Client: The target is RNA polymerase subunit sigma-70 from Paenibacillus.

Target sequence: MTDRELFDTYRRDVYYLCHYMLHNAADAEDICQEVFLKAFQTDRQGVERIKPWLLRIAVNMCKSHLDRRKRGVLKELKHFLLERRRDSEAADEALERKENELETELWLRALPVKNRTVMTLRYIHELSLQEIAETLNIPPGTVKSRLNRGLRQMRKESGKNNPNLKGAECLE

Starting minibinder: SKKERYEMYKYLIEKTASFATKKIEKAGAKKDLKKLEKFVNKVAKKGAYNYKSFAKLLVLVDDIENEIQ

Predicted structure:
Amino acid sequence: MTDRELFDTYRRDVYYLCHYMLHNAADAEDICQEVFLKAFQTDRQGVERIKPWLLRIAVNMCKSHLDRRKRGVLKELKHFLLERRRDSEAADEALERKENELETELWLRALPVKNRTVMTLRYIHELSLQEIAETLNIPPGTVKSRLNRGLRQMRKESGKNNPNLKGAECLE
Amino acid sequence: SKKERYEMYKYLIEKTASFATKKIEKAGAKKDLKKLEKFVNKVAKKGAYNYKSFAKLLVLVDDIENEIQ
């Protein structure tokens, strides 16, 4: 499979995996590009299943990006709080940006990355439990338990009168 | 942006539904197929490509998969 064929076949799958994991379209585009650059520089001879292999690269890069984002957000929030009330207009814009970043962080915590990742691979990328286990290098039993935990949380959120979800629905 | 988030959930919902449709058709579960199609059509009609619709879809698919197992 040529580099062009690889990109054309899997670009959307990689992009939307990254977008769902990162909840930021610009970051997803950047990470997706880095995934394919790494794939082009890697000897793919002997790779039996290209899709799981490629998605493993994407997952690892998204996890590393999320770790850096978490550290960066905490640093910026600390700096923002120390400089609060210096300029009301500038402070309002900075506060809105930090609130948006915090909302994203809370959403990511609501469904842990490890559970979110397994659910994406299962339902979006059509991987079997065994393929997911191999892609993530974890036991199949762990894949099953992570799926069950993710689904349990989604059942809770989809059927609850959650004030946050209820507020969002009212904006219709 | 809100538009980009909408497109993401549209992709996620459509891919999940497409995968589930193939499995349900292979199992011959016609009632479950109609149930899935009704849900997907409702989302499309309302333009409700969001987290809540995606969560409901995954729960529906999980329920159907456990049923046809």

Consultant: Every structure and every change in binding here comes from computation on predicted interfaces, not from measurement.

Client: Is binding tighter or looser after Y9K in the binder?

Consultant: Tighter, as predicted. Y9, on the first helix, hydrogen-bonds to target H23, whereas K9 has no steady partner. Elsewhere, binder K22 gains contact with target E126, while binder Y51 and F54 lose target E157 and M154. These contacts don't readily explain the gain. Y9K enters the parent sequence, the best design so far.

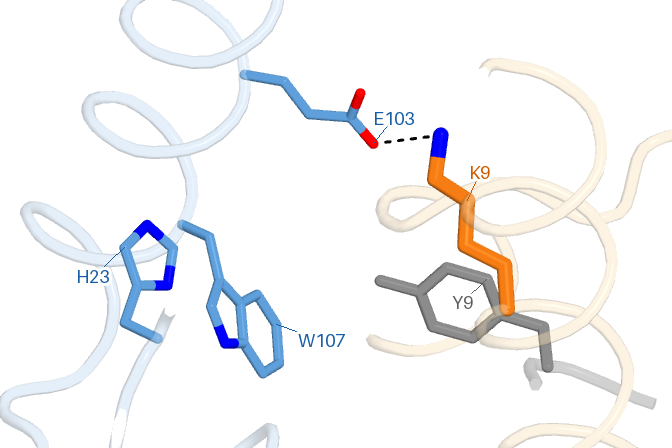
Y9K near target H23, E103 and W107, with the old side chain gray, the new one orange and target residues blue. Throughout, dashed lines are the polar contacts of just the one model drawn; a bond that most other predictions lack is treated as absent in the text.

Client: What is the expected outcome of L12V with F54Y, relative to the parent sequence?

Consultant: Likely impaired. V12 still meets target Y20 and I124, as the leucine does. F54, on the third helix, grazes target Y20, and Y54 only adds faint contact with Y123 and I124. Binder Y11 loses target I124, and binder K22 loses E126. The shorter valine may fill this hydrophobic patch less well, but neither mutation is isolated. Both are dropped.

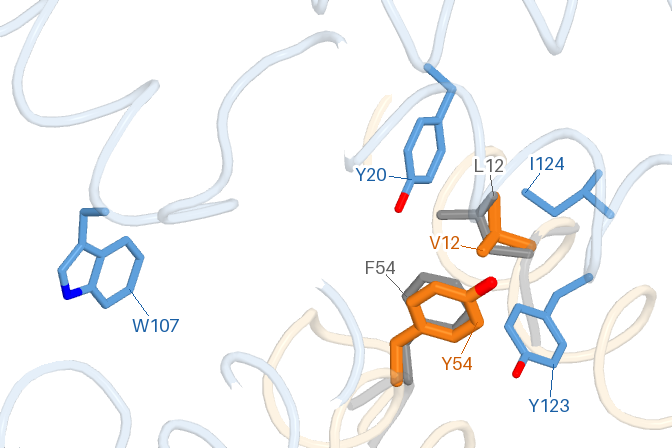
L12V and F54Y with target Y20, W107, Y123 and I124.

Client: Would K52R with D63L strengthen the binder's grip?

Consultant: No, the predicted grip weakens. On the third helix, K52 hydrogen-bonds to the backbone of target E157; R52 instead forms a salt bridge with E157 and bonds to the K160 backbone. But L63 gives up the aspartate's salt bridge with target R155 and finds no replacement. That loss may outweigh the arginine's contacts. The parent sequence stands.

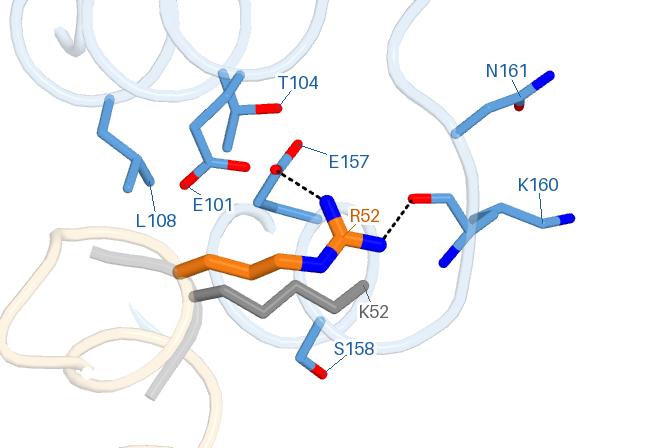
K52R near target E157, S158 and K160.

Client: Would L12M with Y51H disrupt binding?

Consultant: Yes, severe disruption is predicted. In the parent sequence, L12 rests against target Y20 and I124, and Y51 against target W107. The variant has no reliable placement, so its contacts can't be read. A more flexible chain at 12 and a smaller, more polar ring at 51 could each loosen the packing. Neither is kept.

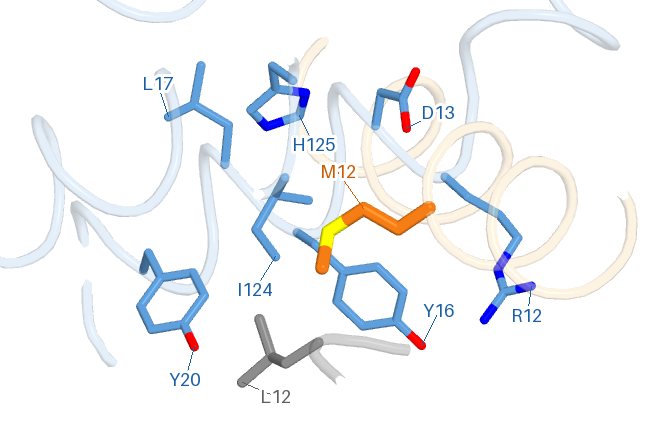
L12M overlaid on the earlier design's pose, near target Y16, Y20 and I124.

Client: Would you tag K22P as better, worse or a tie?

Consultant: Worse by far in the prediction. K22 lies against target E126 and forms a salt bridge with it; with proline, the binding arrangement becomes uncertain. Proline removes the charge and lacks the backbone NH that a helix needs, so it probably harms both the contact and the first helix. K22 stays.

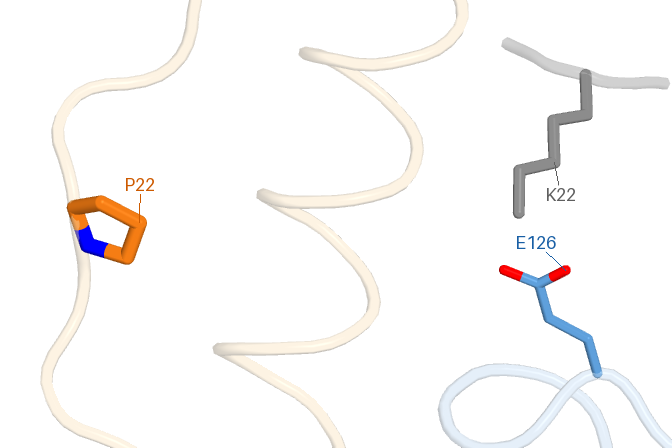
K22P overlaid on the earlier design's pose, beside target E126.

Client: Does Y51R with A55V reduce binding?

Consultant: Yes, the predicted reduction is large. Y51 contacts target W107, and A55, one helical turn on, contacts target M154. The variant can't be docked with confidence. Losing the aromatic ring or crowding the alanine's space could be responsible, and this step can't separate them. Both are discarded.

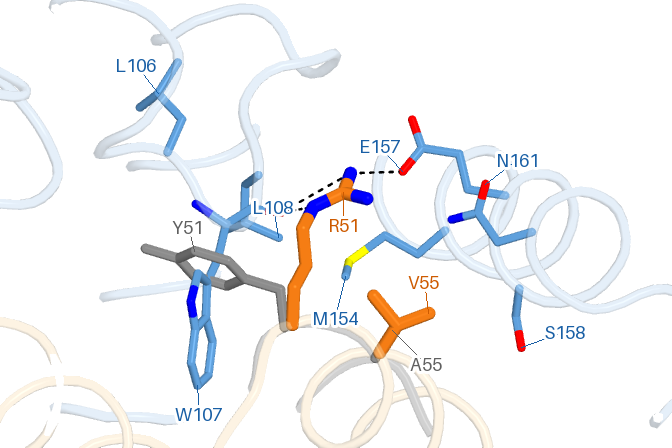
Y51R and A55V near target W107, M154 and E157.

Client: And Y51R alone: tighter or looser?

Consultant: Much looser, by prediction, again without a trustworthy pose. So this mutation is damaging even without A55V. Arginine can stack on tryptophan, but here it apparently can't replace the neutral ring against target W107. Y51 remains.

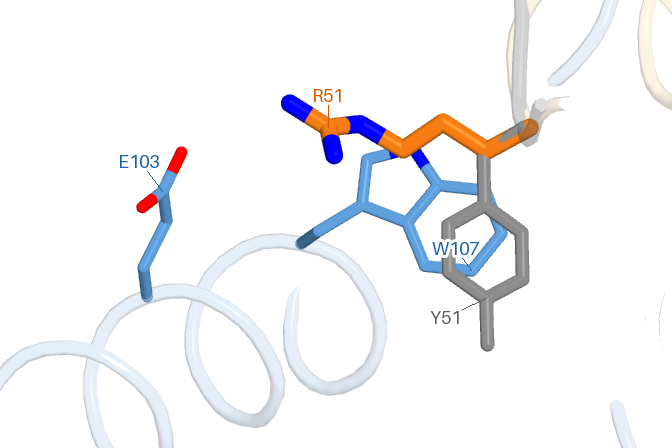
Y51R beside target E103 and W107.

Client: How is R5Q with F54Y expected to compare with the parent sequence?

Consultant: Likely improved. R5, early in the first helix, just brushes target N100, while Q5 hydrogen-bonds to T104. Position 54 trades slight contact with target Y20 for packing against W107, and binder Y51 gains a backbone hydrogen bond to target E103. The binder seems to settle better along that target helix. Since F54Y also appears in the weaker pairing with L12V, it can't be credited alone. Both mutations join the parent sequence.

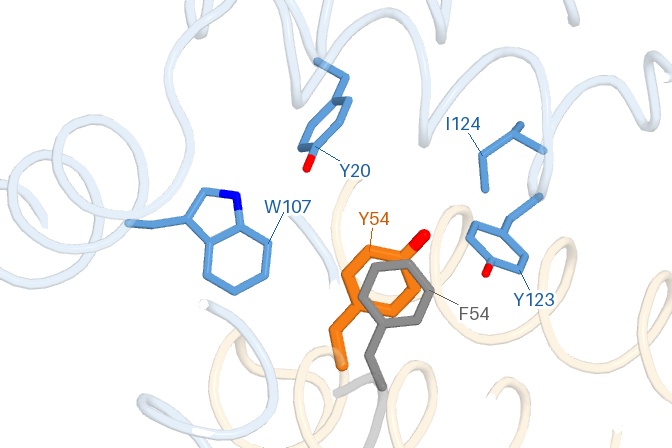
F54Y among target Y20, W107, Y123 and I124.

Client: Would Y51V with D62V strengthen the grip?

Consultant: No, it is predicted to weaken sharply, leaving no dependable pose. Y51 now packs against target E103 and W107, with a hydrogen bond to H23 and a backbone one to E103. D62 touches target L151 and pairs with R155. Valine offers neither the ring nor the charge, so either loss could matter. The parent sequence is unchanged.

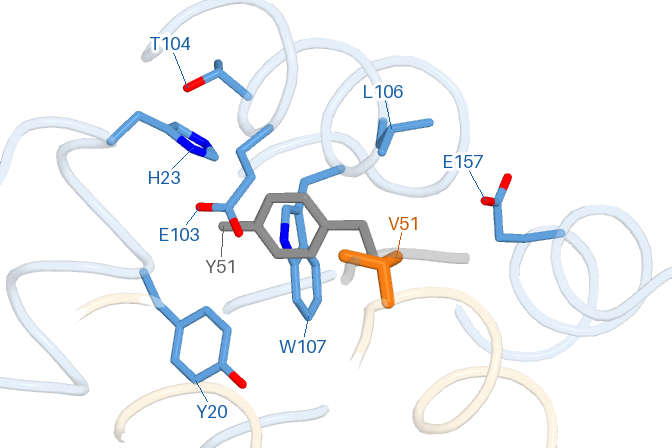
Y51V near target H23, E103 and W107.

Client: Would Y11W with V59D disrupt binding?

Consultant: Yes, heavily, according to the model, which finds no convincing placement. Y11 lies against target R12, Y16 and I124 and hydrogen-bonds to D13. V59 sits against target M154 and R155. Aspartate might seem to suit R155, but burying a charge beside methionine could be costly; the larger ring at 11 is also a suspect. Neither carries forward.

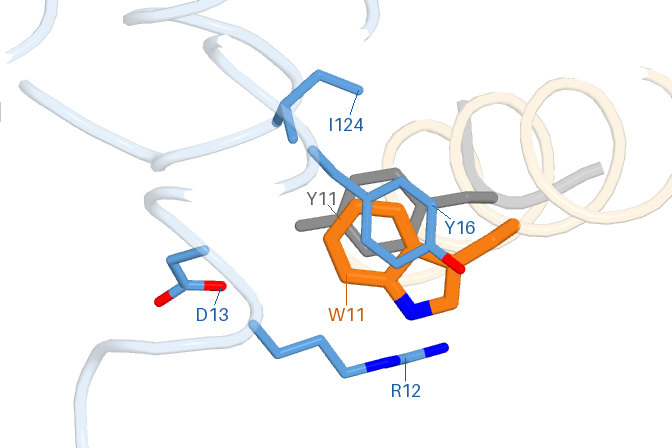
Y11W overlaid on the earlier design's pose, with target R12, D13, Y16 and I124.

Client: Better, worse or a tie for E4D with V43D?

Consultant: Predicted to be much worse. The shorter D4 loses the glutamate's contact with target A25. Position 43, on the second helix, has no lasting target contact either way. The binder shifts, losing its K9 salt bridge and Y51 backbone bond to target E103, and its T16 contact with target Y123. Aspartate is a poor helix former and may unsettle the binder's own fold. Both are rejected.

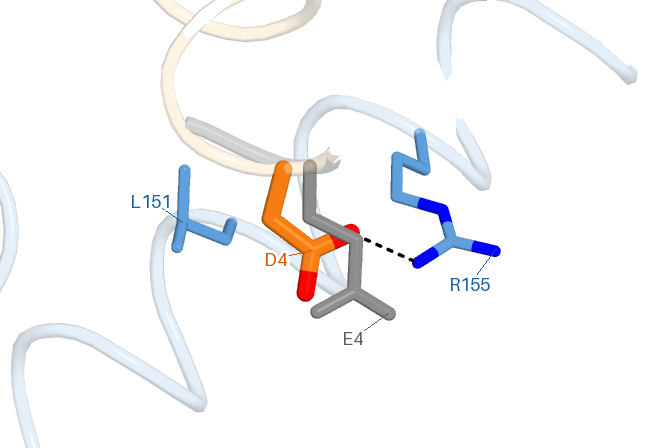
E4D, with the old binder overlaid on the new pose and target L151 and R155 drawn.

Client: Does L58R reduce binding?

Consultant: Yes, drastically in the prediction. L58, on the third helix, nestles among target M119, Y123 and M154, and the arginine variant has no credible pose. That greasy site probably can't accommodate a long, charged side chain. L58 stays.

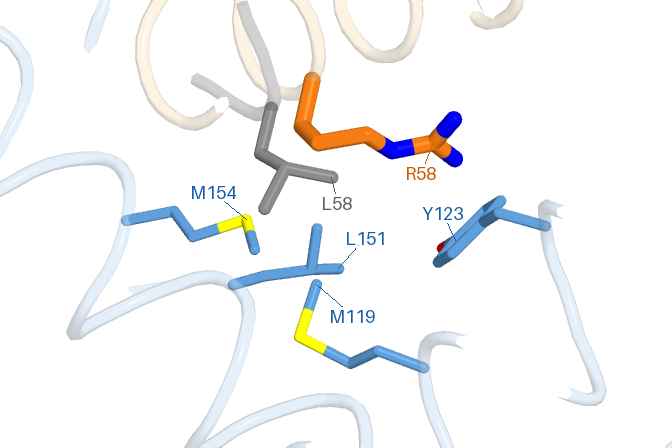
L58R among target M119, Y123, L151 and M154.

Client: Tighter or looser after Y11W with K22R?

Consultant: Neither, really, as modelled. W11 keeps target Y16 and I124 and adds H125, but loses R12 and the D13 hydrogen bond. R22 preserves the salt bridge with target E126. Binder Y51 gains target Y20, while binder T16 and L58 lose Y123 and M119. Tryptophan looks tolerable here, which points toward V59D in the earlier pair. The parent sequence stays as it is.

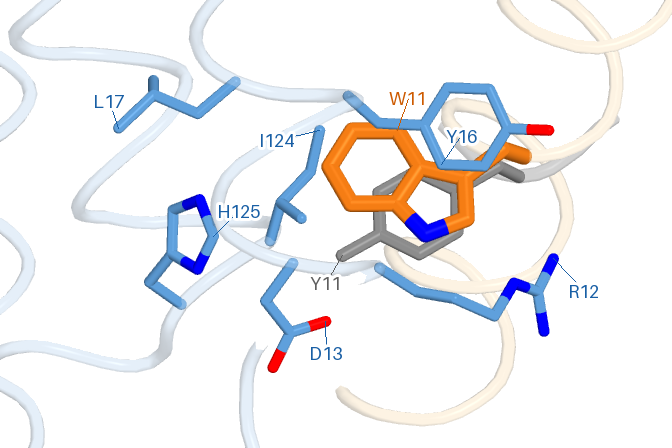
Y11W near target D13, Y16, I124 and H125.

Client: What outcome do you expect from M8L with F19Y?

Consultant: Likely better binding than the parent sequence. Both lie on the first helix. L8 keeps the methionine's contacts with target H19 and Y20 and exchanges H23 for Y16. Y19 still packs against target Y123 and E126, and now hydrogen-bonds to R122. Binder Y51 also gains target Y20, and binder K52 a salt bridge with target E172. Leucine may fit the aromatic cluster better, and the hydroxyl may suit the polar edge, but their shares are unknown. Both are adopted.

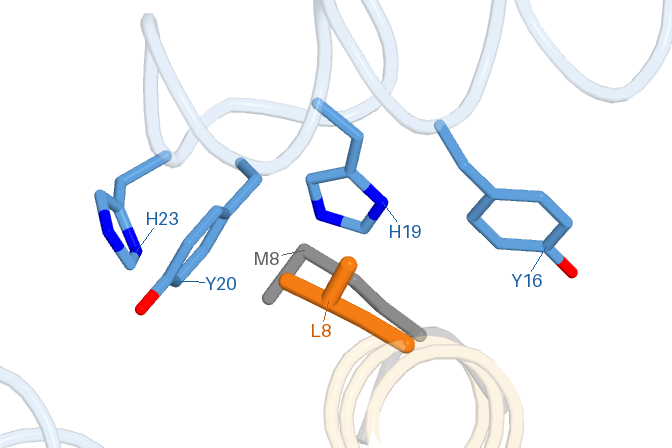
M8L among target Y16, H19, Y20 and H23.

Client: Would T16F strengthen the grip?

Consultant: No, the computed grip is far weaker. T16 lightly touches target Y123 and I124. F16 packs against Y123, but the binder loses its Y19 hydrogen bond to R122, its K22 contact with E126 and its K52 salt bridge with E172. The bulky ring probably wedges the first helix away from its partners. T16 is retained.

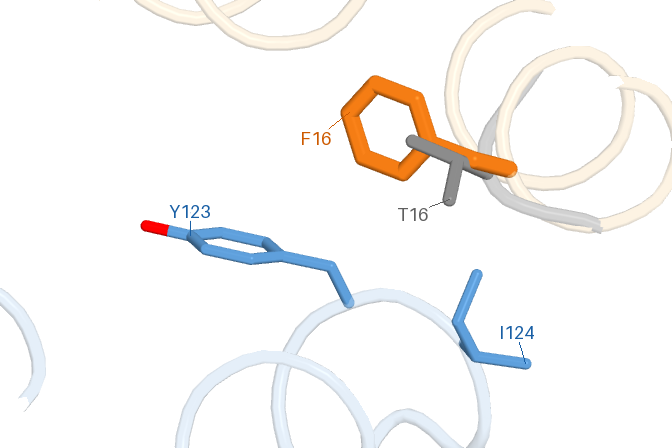
T16F beside target Y123 and I124.

Client: Would A48K with Y51H disrupt binding?

Consultant: Yes, predicted binding drops. Loop position 48 has no steady target partner as either residue. H51 leaves the tyrosine's partners, target Y20, E103 and W107, for M154 and a hydrogen bond to E157. Binder A55 moves from target W107 to M154, binder Y54 loses W107, and binder K9 loses its salt bridge with target E103. Histidine seems unable to hold the third helix against W107, though A48K may contribute. Neither is kept.

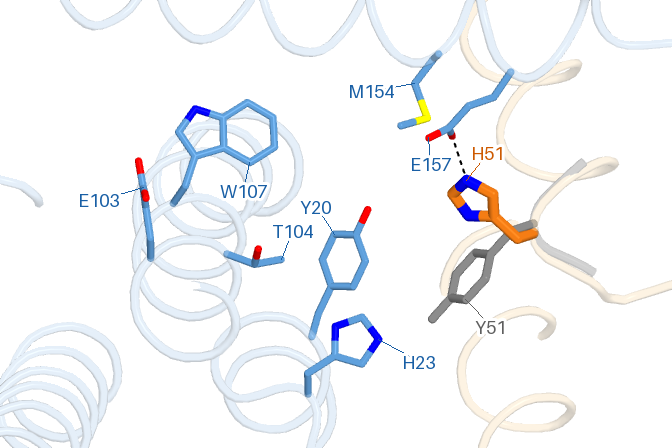
Y51H with target Y20, E103, W107, M154 and E157.

Client: Which design is best overall?

Consultant: The one carrying R5Q, M8L, Y9K, F19Y and F54Y. It has a confidently modelled interface and is predicted to bind far better than the start.

Final sequence: SKKEQYELKKYLIEKTASYATKKIEKAGAKKDLKKLEKFVNKVAKKGAYNYKSYAKLLVLVDDIENEIQ

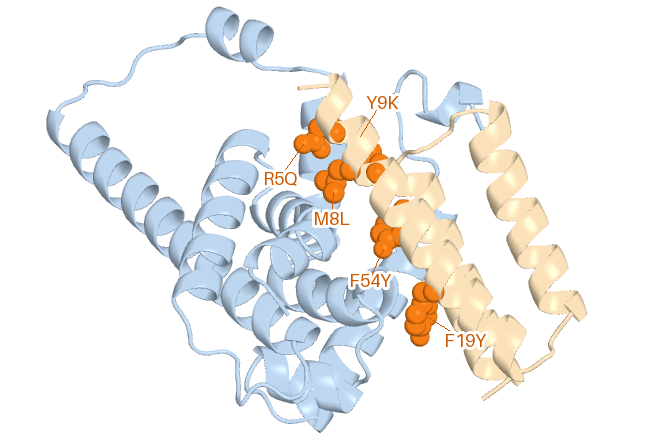
The whole final complex, with the target pale blue, the binder pale orange and side chains that differ from the start as orange spheres.

Client: What does this target want from a binder?

Consultant: The predictions favor two helices presenting hydrophobic side chains with polar partners around them. On the first, binder L8, L12 and an aromatic residue at 11 cover target Y16, Y20 and I124. Position 16 is better left small, Y19 bonds to target R122, and a positive charge at 22 meets target E126.

On the third helix, they favor Y51, whose every replacement is in a design with weaker predicted binding, with Y54 and A55 beside it against target W107. Binder L58 and V59 suit the nonpolar surface around target M154, and binder D62 and D63 pair with target R155. They disfavor charge in that nonpolar patch, bulk at 16, proline in the first helix and, less certainly, shortening L12 or removing the acids facing R155.